User: The target is TrbC, a type-F conjugative transfer pilin assembly protein from Gammaproteobacteria: MKKLFLAILISLSTSFSYADNETESLNMEQNKNELAYFLSSSIPEKTLASLIKAAENQGVPVYFNGLIDDSVDKTAKYMLYLVQKYKIQGVEIDPNRFEYYGVKAVPALVKRCGEAFDIIYGSGSILQSLSIIDSEGDCRYEK
The starting binder is this nanobody: QVQLQESGGGLVQAGGSLRLSCAASGNISSSYYMGWYRQAPGKEREFVAAIASSGSADYADSVKGRFTISRDNAKNTVYLQMNSLKPEDTAVYYCASGLVAYWGQGTQVTVSS

Predicted structure:
Amino acid sequence: MKKLFLAILISLSTSFSYADNETESLNMEQNKNELAYFLSSSIPEKTLASLIKAAENQGVPVYFNGLIDDSVDKTAKYMLYLVQKYKIQGVEIDPNRFEYYGVKAVPALVKRCGEAFDIIYGSGSILQSLSIIDSEGDCRYEK
Amino acid sequence: QVQLQESGGGLVQAGGSLRLSCAASGNISSSYYMGWYRQAPGKEREFVAAIASSGSADYADSVKGRFTISRDNAKNTVYLQMNSLKPEDTAVYYCASGLVAYWGQGTQVTVSS
């Protein structure tokens, strides 16, 4: 019996005449496997700091979608205040990750495994969320 | 993890200029915001400037018109051009990814009167 293997050609990147360059920036090719925790400055201060600290303890990066009042200055000052008061790391601002994963609410935990990912919404702990993904998710065999 | 290394600090006379550089490793090229912060002895760390991946820049009021932040994605590097330096600008300057997510070790800037 002969097995026919279709060789998957590694992608031909074709430069078409000037598709939207912002569409290319949504390509998350840099990071094939990741954990990501999505939060917002709209979460009350004490709760927000506790969630950021929990992510820090698990080595999970925290992302915001946008700025407080569309102001970098306000957002940076607020984050410096939180970092100093609660002894936590700050966050990244990354609307591209929100768009790529289709994050609709916060808190949200994402585990990406290659081209697939799992997302869990809600206030459960990161460890509890990972346990659910590891038992029921598409990424359940990635440790 | 992301690692940041600042350089370009030193001693300069008031009215002079310096250019700080921040070389990044890891996944910093995907950070939407990069920024500069500073801390004078005995003071809290304060915001100086930030630049989005789009190239849009924001500045603290105390440095507007004198400092320019820029970003070279090909070199994975962020710059702070500091002109018309004042003794009040004396501080350790820190590069940060995001808004205070990861920090460099800092570079000393000393402005003599």
């Amino acid at each position: 019996m002969k097995k026919l293997f279709l060789a998957i050609l590694i992608s031909l990147s074709t430069s078409f005449s000037y598709a939207d360059n912002e569409t290319e920036s949504l390509n998350m090719e840099q990071n094939k496997n990741e954990l990501a925790y999505f939060l917002s400055s709209s979460i009350p201060e004490k709760t927000l700091a506790s969630l950021i600290k929990a992510a820090e303890n698990q080595g999970v990066p925290v992302y915001f979608n946008g700025l407080i009042d569309d102001s970098v200055d306000k957002t940076a000052k607020y984050m410096l205040y939180l970092v100093q008061k609660y002894k936590i790391q700050g966050v990244e601002i990354d609307p591209n990750r929100f768009e790529y994963y289709g994050v609709k609410a916060v808190p949200a935990l994402v585990k990406r495994c290659g081209e697939a990912f799992d997302i869990i919404y809600g206030s459960g702990s990161i460890l509890q969320s990972l346990s659910i993904i590891d038992s029921e998710g598409d990424c359940r065999y990635e440790k | 993890q992301v690692q940041l290394q600042e350089s370009g600090g030193g001693l300069v006379q008031a009215g002079g200029s310096l250019r700080l550089s921040c070389a990044a490793s890891g996944n910093i090229s995907s950070s939407y915001y990069m920024g500069w912060y500073r801390q004078a002895p005995g003071k809290e760390r304060e915001f100086v400037a930030a630049i989005a991946s789009s190239g849009s820049a924001d500045y603290a009021d105390s440095v507007k018109g004198r400092f320019t932040i820029s970003r070279d994605n090909a070199k994975n590097t962020v710059y702070l051009q500091m002109n018309s330096l004042k003794p009040e600008d004396t501080a350790v300057y820190y590069c940060a990814s995001g808004l205070v997510a990861y920090w460099g070790q800092g570079t000393q800037v000393t402005v003599s009167s």
How does it sit?

Expert: Every structure and outcome here comes from prediction rather than measurement. With each chain numbered sequentially, the nanobody's CDR3 runs along target residues Gly90 to Glu92, making backbone hydrogen bonds. CDR1 reaches the target's Leu67, Val72, Glu92, Ile93 and Pro95, while framework residues Tyr37, Phe47 and Trp103 cover a target helix bearing Ala76 and Leu80.

User: In CDR3, Ser97 hydrogen-bonds to target Glu92. So if I introduce S97R, does binding go down?

Expert: No, predicted binding holds steady, and the start remains the current lead. Arg97 forms a salt bridge with Glu92, but binder Gly98 and Leu99 lose their backbone hydrogen bonds, which may cancel the gain.

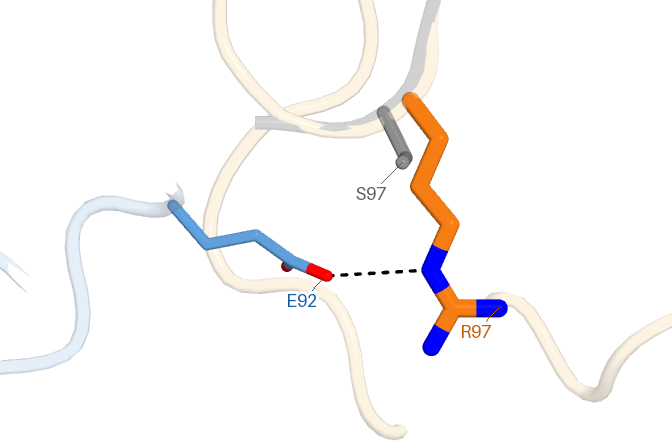
S97R beside target Glu92, with the old side chain gray, the new one orange and target residues blue. These views use one predicted model apiece and draw its polar contacts as dashes; the description keeps to bonds found in a majority of the models.

User: Tyr33 in CDR1 packs against target Leu67, Val72 and Ile93. Is the Y33K mutant likely to gain or lose affinity?

Expert: It is predicted to lose a great deal. No reliable pose emerges, but a charged lysine is probably a poor substitute for a ring against this hydrophobic patch.

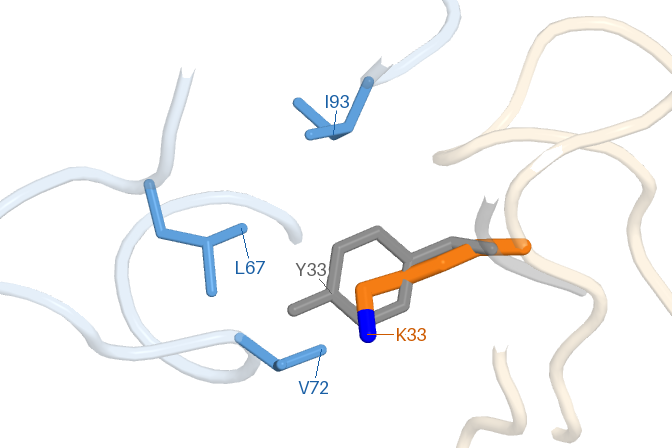
Y33K with target Leu67, Val72 and Ile93.

User: Tyr102 in CDR3 only grazes target Glu92. Does Y102M leave binding unchanged?

Expert: Yes, essentially unchanged in the prediction. Met102 makes no consistent contact, suggesting the tyrosine contributes little.

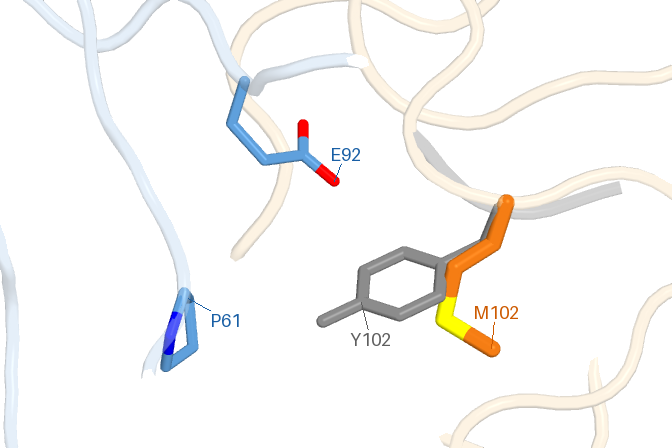
Y102M with target Pro61 and Glu92.

User: Is Y102F, which removes just that tyrosine's hydroxyl, deleterious?

Expert: No, it is predicted to be neutral. Phe102 brushes target Gln89 and Glu92, and binder Asn27 gains a hydrogen bond to target Gln30, to no evident benefit.

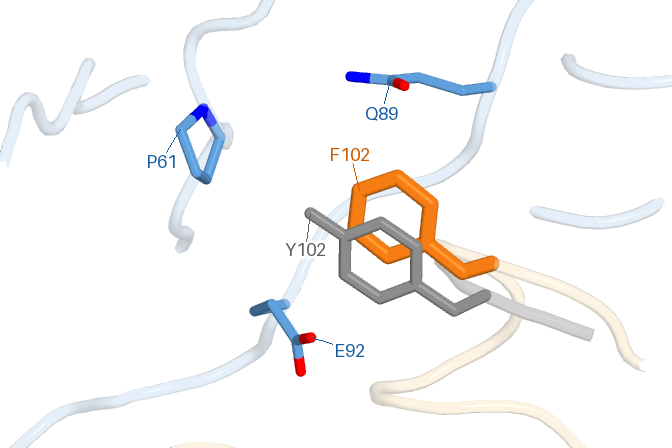
Y102F with target Pro61, Gln89 and Glu92.

User: Asp58 in CDR2 rests on target Val72, and Ala101 in CDR3 on Val91 and Glu92. What happens when the binder carries D58L and A101L?

Expert: Predicted binding deteriorates. Leu58 still meets Val72, while Leu101 lies on Gly90 and Glu92. Binder Val100 loses its backbone bond to Gly90, and Phe47 leaves target Ala76. The larger residue at 101 may displace the loop, but the mutations' effects cannot be separated.

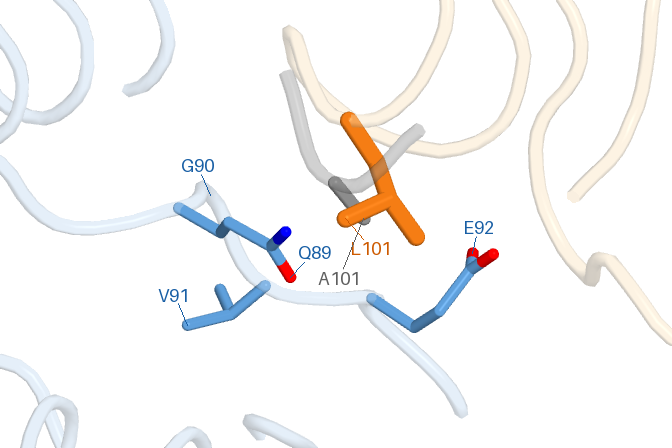
A101L with target Gln89, Gly90, Val91 and Glu92.

User: Asn27 in CDR1 has no stable target contact. If I introduce N27I, does binding drop?

Expert: No, it is expected to hold. Ile27 only skims target Asn31, Tyr63 and Arg97, probably too lightly to matter. Binder Tyr102 settles against target Gln89, but the current lead is still the start.

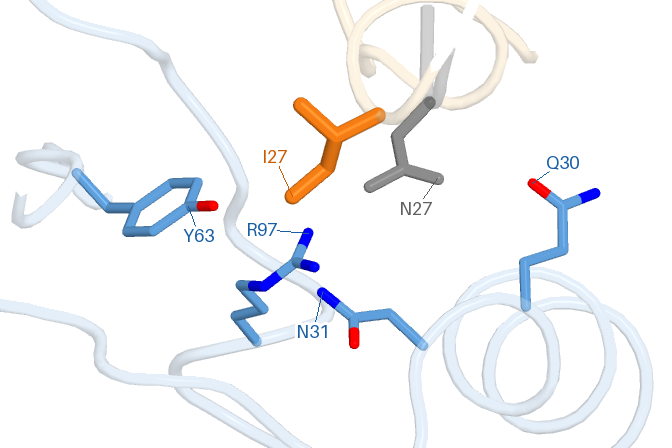
N27I with target Gln30, Asn31, Tyr63 and Arg97.

User: Val100 in CDR3 packs against target Met79 and Leu80, and its backbone bonds to Gly90. Assess whether V100I gains or loses affinity.

Expert: Likely neither; predicted affinity stays level. Ile100 makes the same contacts, so its extra carbon seems to add nothing.

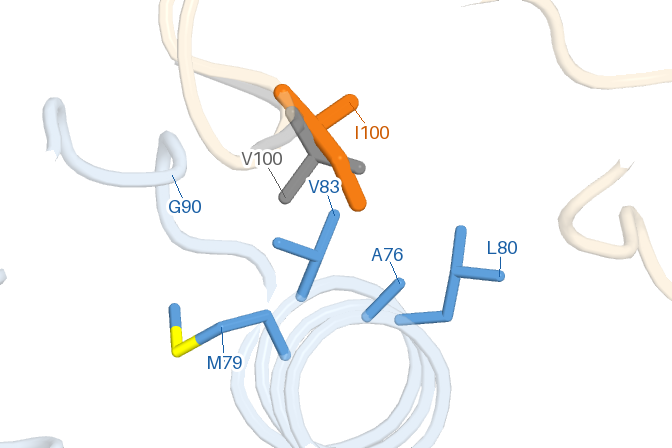
V100I with target Ala76, Met79, Leu80, Val83 and Gly90.

User: Does V100G, removing that side chain, leave binding unchanged?

Expert: No, predicted binding goes up, and this mutant becomes the current lead. Gly100 gives up the helix packing but keeps the bond to Gly90, and binder Leu99 now reaches target Ala76. Glycine's small size and flexibility may let the loop seat better than either branched residue allows.

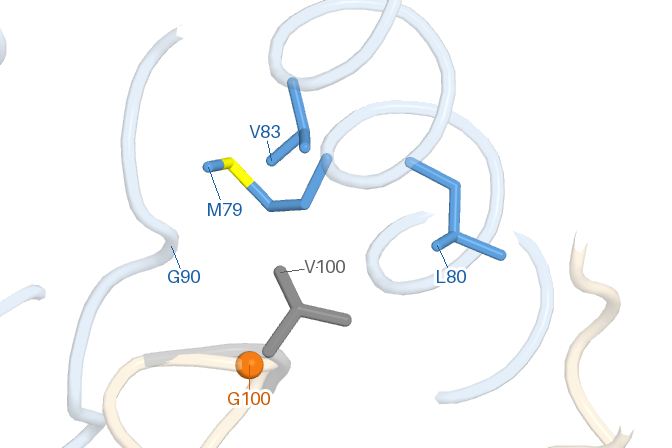
V100G with target Met79, Leu80, Val83 and Gly90.

User: Gly98's backbone bonds to target Glu92. Ala101 packs on Val91 and Glu92, and its backbone now bonds to Gln89. Is G98F with A101G deleterious?

Expert: Yes, severely so in the prediction. Phe98 contacts target Val72, Thr75, Ala76 and Ile93 but loses the Glu92 bond. Gly101 trades alanine's contacts for a backbone bond to Val91. Binder Glu44, Phe47 and Leu99 lose contacts too, suggesting a shifted fit that this pair alone cannot pin on either mutation.

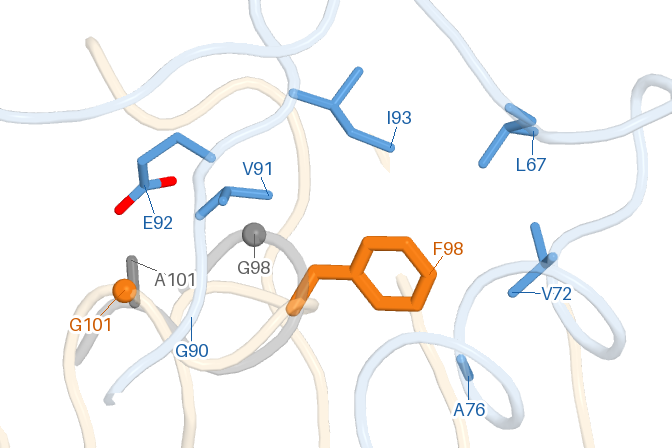
G98F and A101G with target Leu67, Val72, Ala76 and Gly90 to Ile93.

User: What happens with G98F alone?

Expert: Predicted binding deteriorates, though less, so A101G apparently adds harm in the pair. Phe98 covers the same patch plus Leu67, but binder residues 97 and 98 both lose their bonds to Glu92, and Leu99 leaves Ala76. A side chain here probably disturbs the loop's placement.

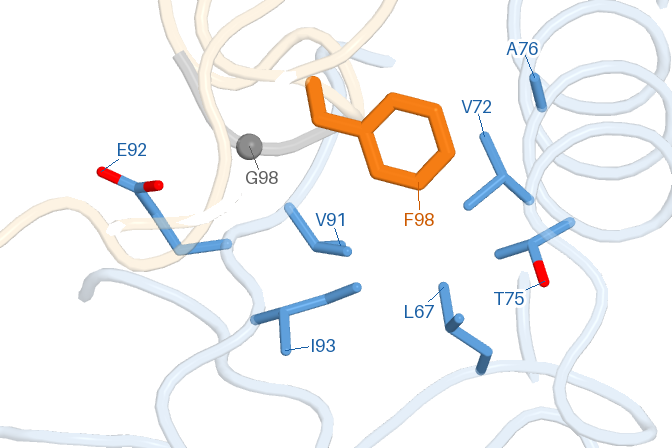
G98F with target Leu67, Val72, Thr75, Ala76 and Val91 to Ile93.

User: Ser31 in CDR1 hydrogen-bonds to target Glu92. If I introduce S31Q, does binding go down?

Expert: No, it holds steady in the prediction. Gln31 only grazes Glu92, so the serine's bond appears dispensable. The current lead still carries just V100G.

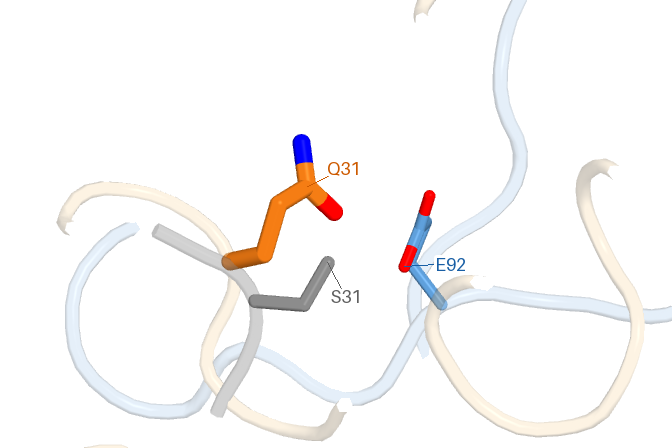
S31Q beside target Glu92.

User: Next to that serine, Tyr32 packs on target Ile93 and Pro95. Is S31T with Y32N likely to gain or lose affinity?

Expert: It is predicted to gain, and becomes the current lead. Thr31 hardly touches Glu92, but Asn32 packs against it, bonds to it through its own backbone, and bonds to the backbone of Ile93. The backbones of binder Ser29 and Tyr33 gain bonds to target Arg97 and Glu92, respectively. This polar network may outweigh lost contacts, including Tyr33 with Leu67 and Ser97 with Glu92, though neither mutation is tested alone.

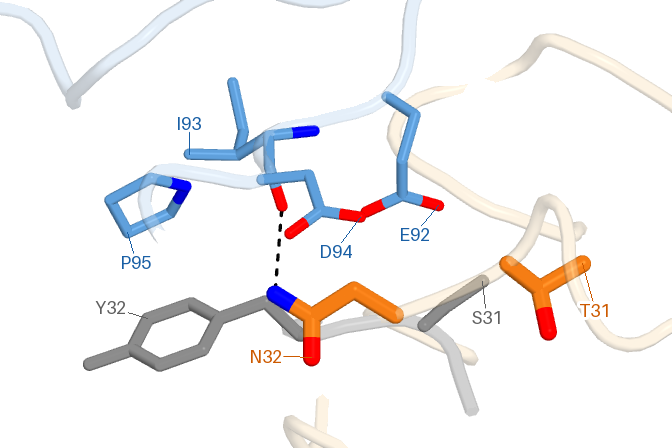
S31T and Y32N with target Glu92, Ile93, Asp94 and Pro95.

User: Tyr33 now packs on target Val72 and Ile93, besides its backbone bond to Glu92. Does Y33F leave binding unchanged?

Expert: No, predicted binding goes down. Phe33 keeps the packing, but that bond and Asn32's contacts vanish, despite gains at binder Ser97 and Leu99. The hydroxyl may help position CDR1, although the contacts do not show how.

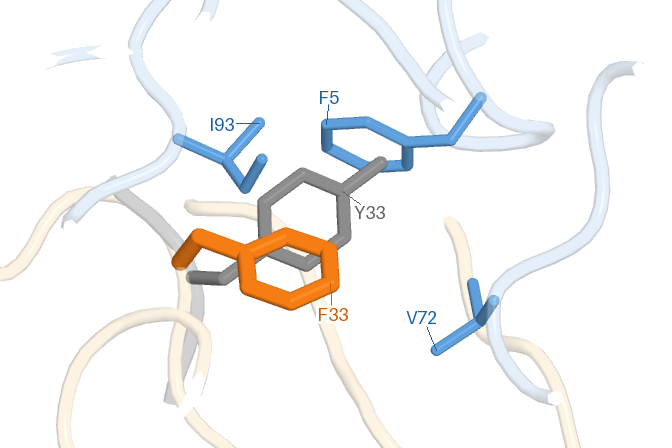
Y33F with target Phe5, Val72 and Ile93, the old binder overlaid on the new pose.

User: Ser29 in CDR1 has that backbone bond to target Arg97, and Tyr102 brushes Gln89. Is S29K with Y102W deleterious?

Expert: Yes, it is predicted to be. Lys29 lies against target Gln30 instead, Trp102 stays peripheral, and binder Asn32 and Tyr33 lose their bonds to Glu92. Position 102's earlier tolerance casts suspicion on the lysine, but tryptophan is bulkier, so the cause remains open.

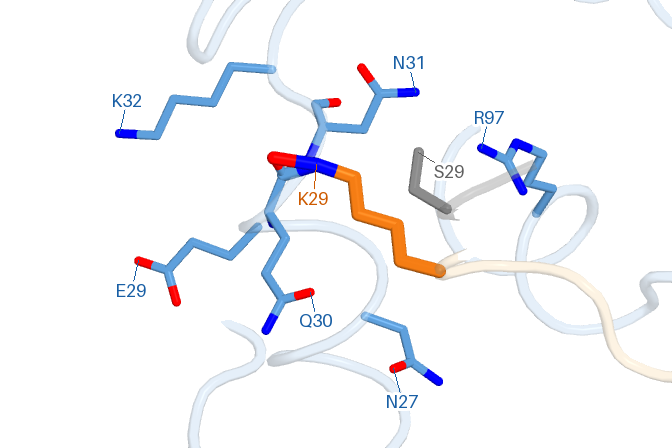
S29K with target Asn27, Glu29 to Lys32, and Arg97.

User: Back to Gly98 and its backbone bond to target Glu92. What happens with G98D?

Expert: Binding is expected to deteriorate. Asp98 presses on Glu92 and Ile93, putting two negative charges close together, while binder Ser29 and Asn32 lose backbone bonds. Repulsion probably contributes, but uncharged phenylalanine also fares badly, suggesting little room for a side chain.

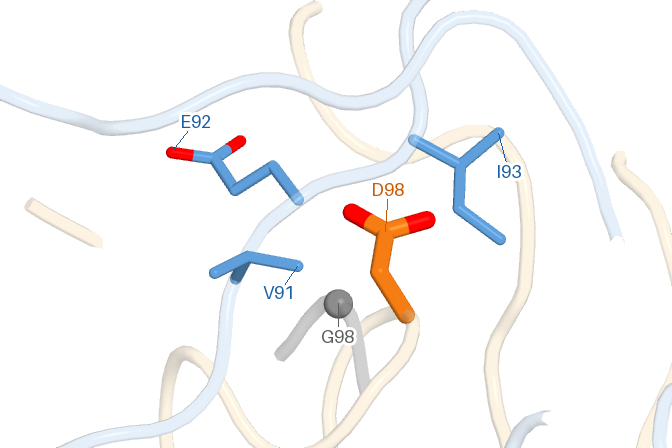
G98D with target Val91, Glu92 and Ile93.

User: Leu99 in CDR3 packs on target Thr75 and Ile93, and its backbone bonds to Val91. If I introduce L99F, does binding go down?

Expert: No, predicted binding goes up, making this the current lead. Phe99 keeps those contacts and adds Leu67, Val72, Ala76 and Met79. Binder Ser30 meets target Tyr63, Tyr33 regains Leu67, and Ser97 bonds to Glu92 again, though Ser29 loses Arg97 and Asn32 loses Glu92. From position 99, a ring apparently fills the hydrophobic pocket without disrupting CDR3's backbone bonds.

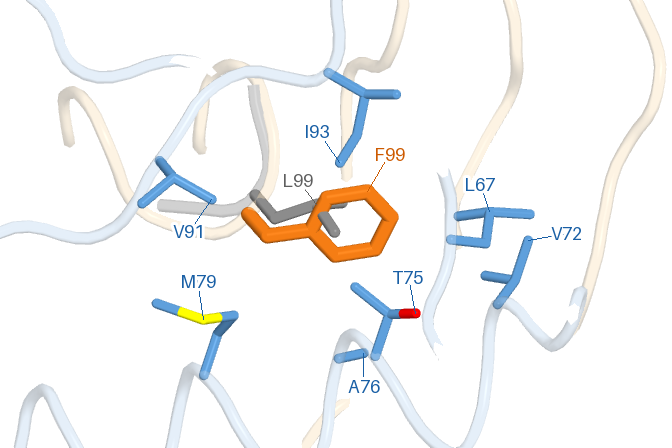
L99F with target Leu67, Val72, Thr75, Ala76, Met79, Val91 and Ile93.

User: Which design is best overall?

Expert: The one carrying S31T, Y32N, L99F and V100G, with a confidently modelled interface and far better predicted binding than the start: QVQLQESGGGLVQAGGSLRLSCAASGNISSTNYMGWYRQAPGKEREFVAAIASSGSADYADSVKGRFTISRDNAKNTVYLQMNSLKPEDTAVYYCASGFGAYWGQGTQVTVSS

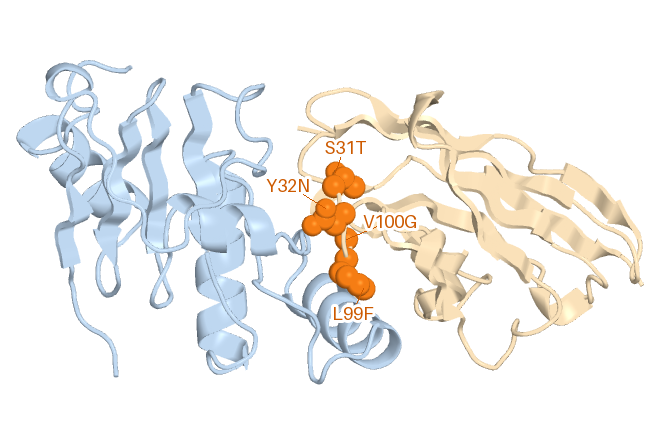
The final complex, with the target pale blue, the binder pale orange and side chains that differ from the start as orange spheres.

User: What does this target want from a binder?

Expert: The predictions favor a CDR3 whose backbone bonds to target Gly90 to Glu92, with glycine at 98 and 100 flanking a phenylalanine at 99 that fills the hydrophobic pocket between Ile93 and the helix. They also favor tyrosine at binder position 33, against Leu67 and Ile93, and probably alanine at 101. Binder Tyr37, Arg45, Phe47 and Trp103 cover the helix, though none is varied here.

Thr31 and Asn32 help as a pair, but neither holds a firm contact in the final model. Single substitutions at binder positions 27, 31, 97 and 102 make little predicted difference. The predictions disfavor lysine or phenylalanine at 33, bulk or negative charge at 98, and extra packing that comes at the cost of CDR3's backbone hydrogen bonds.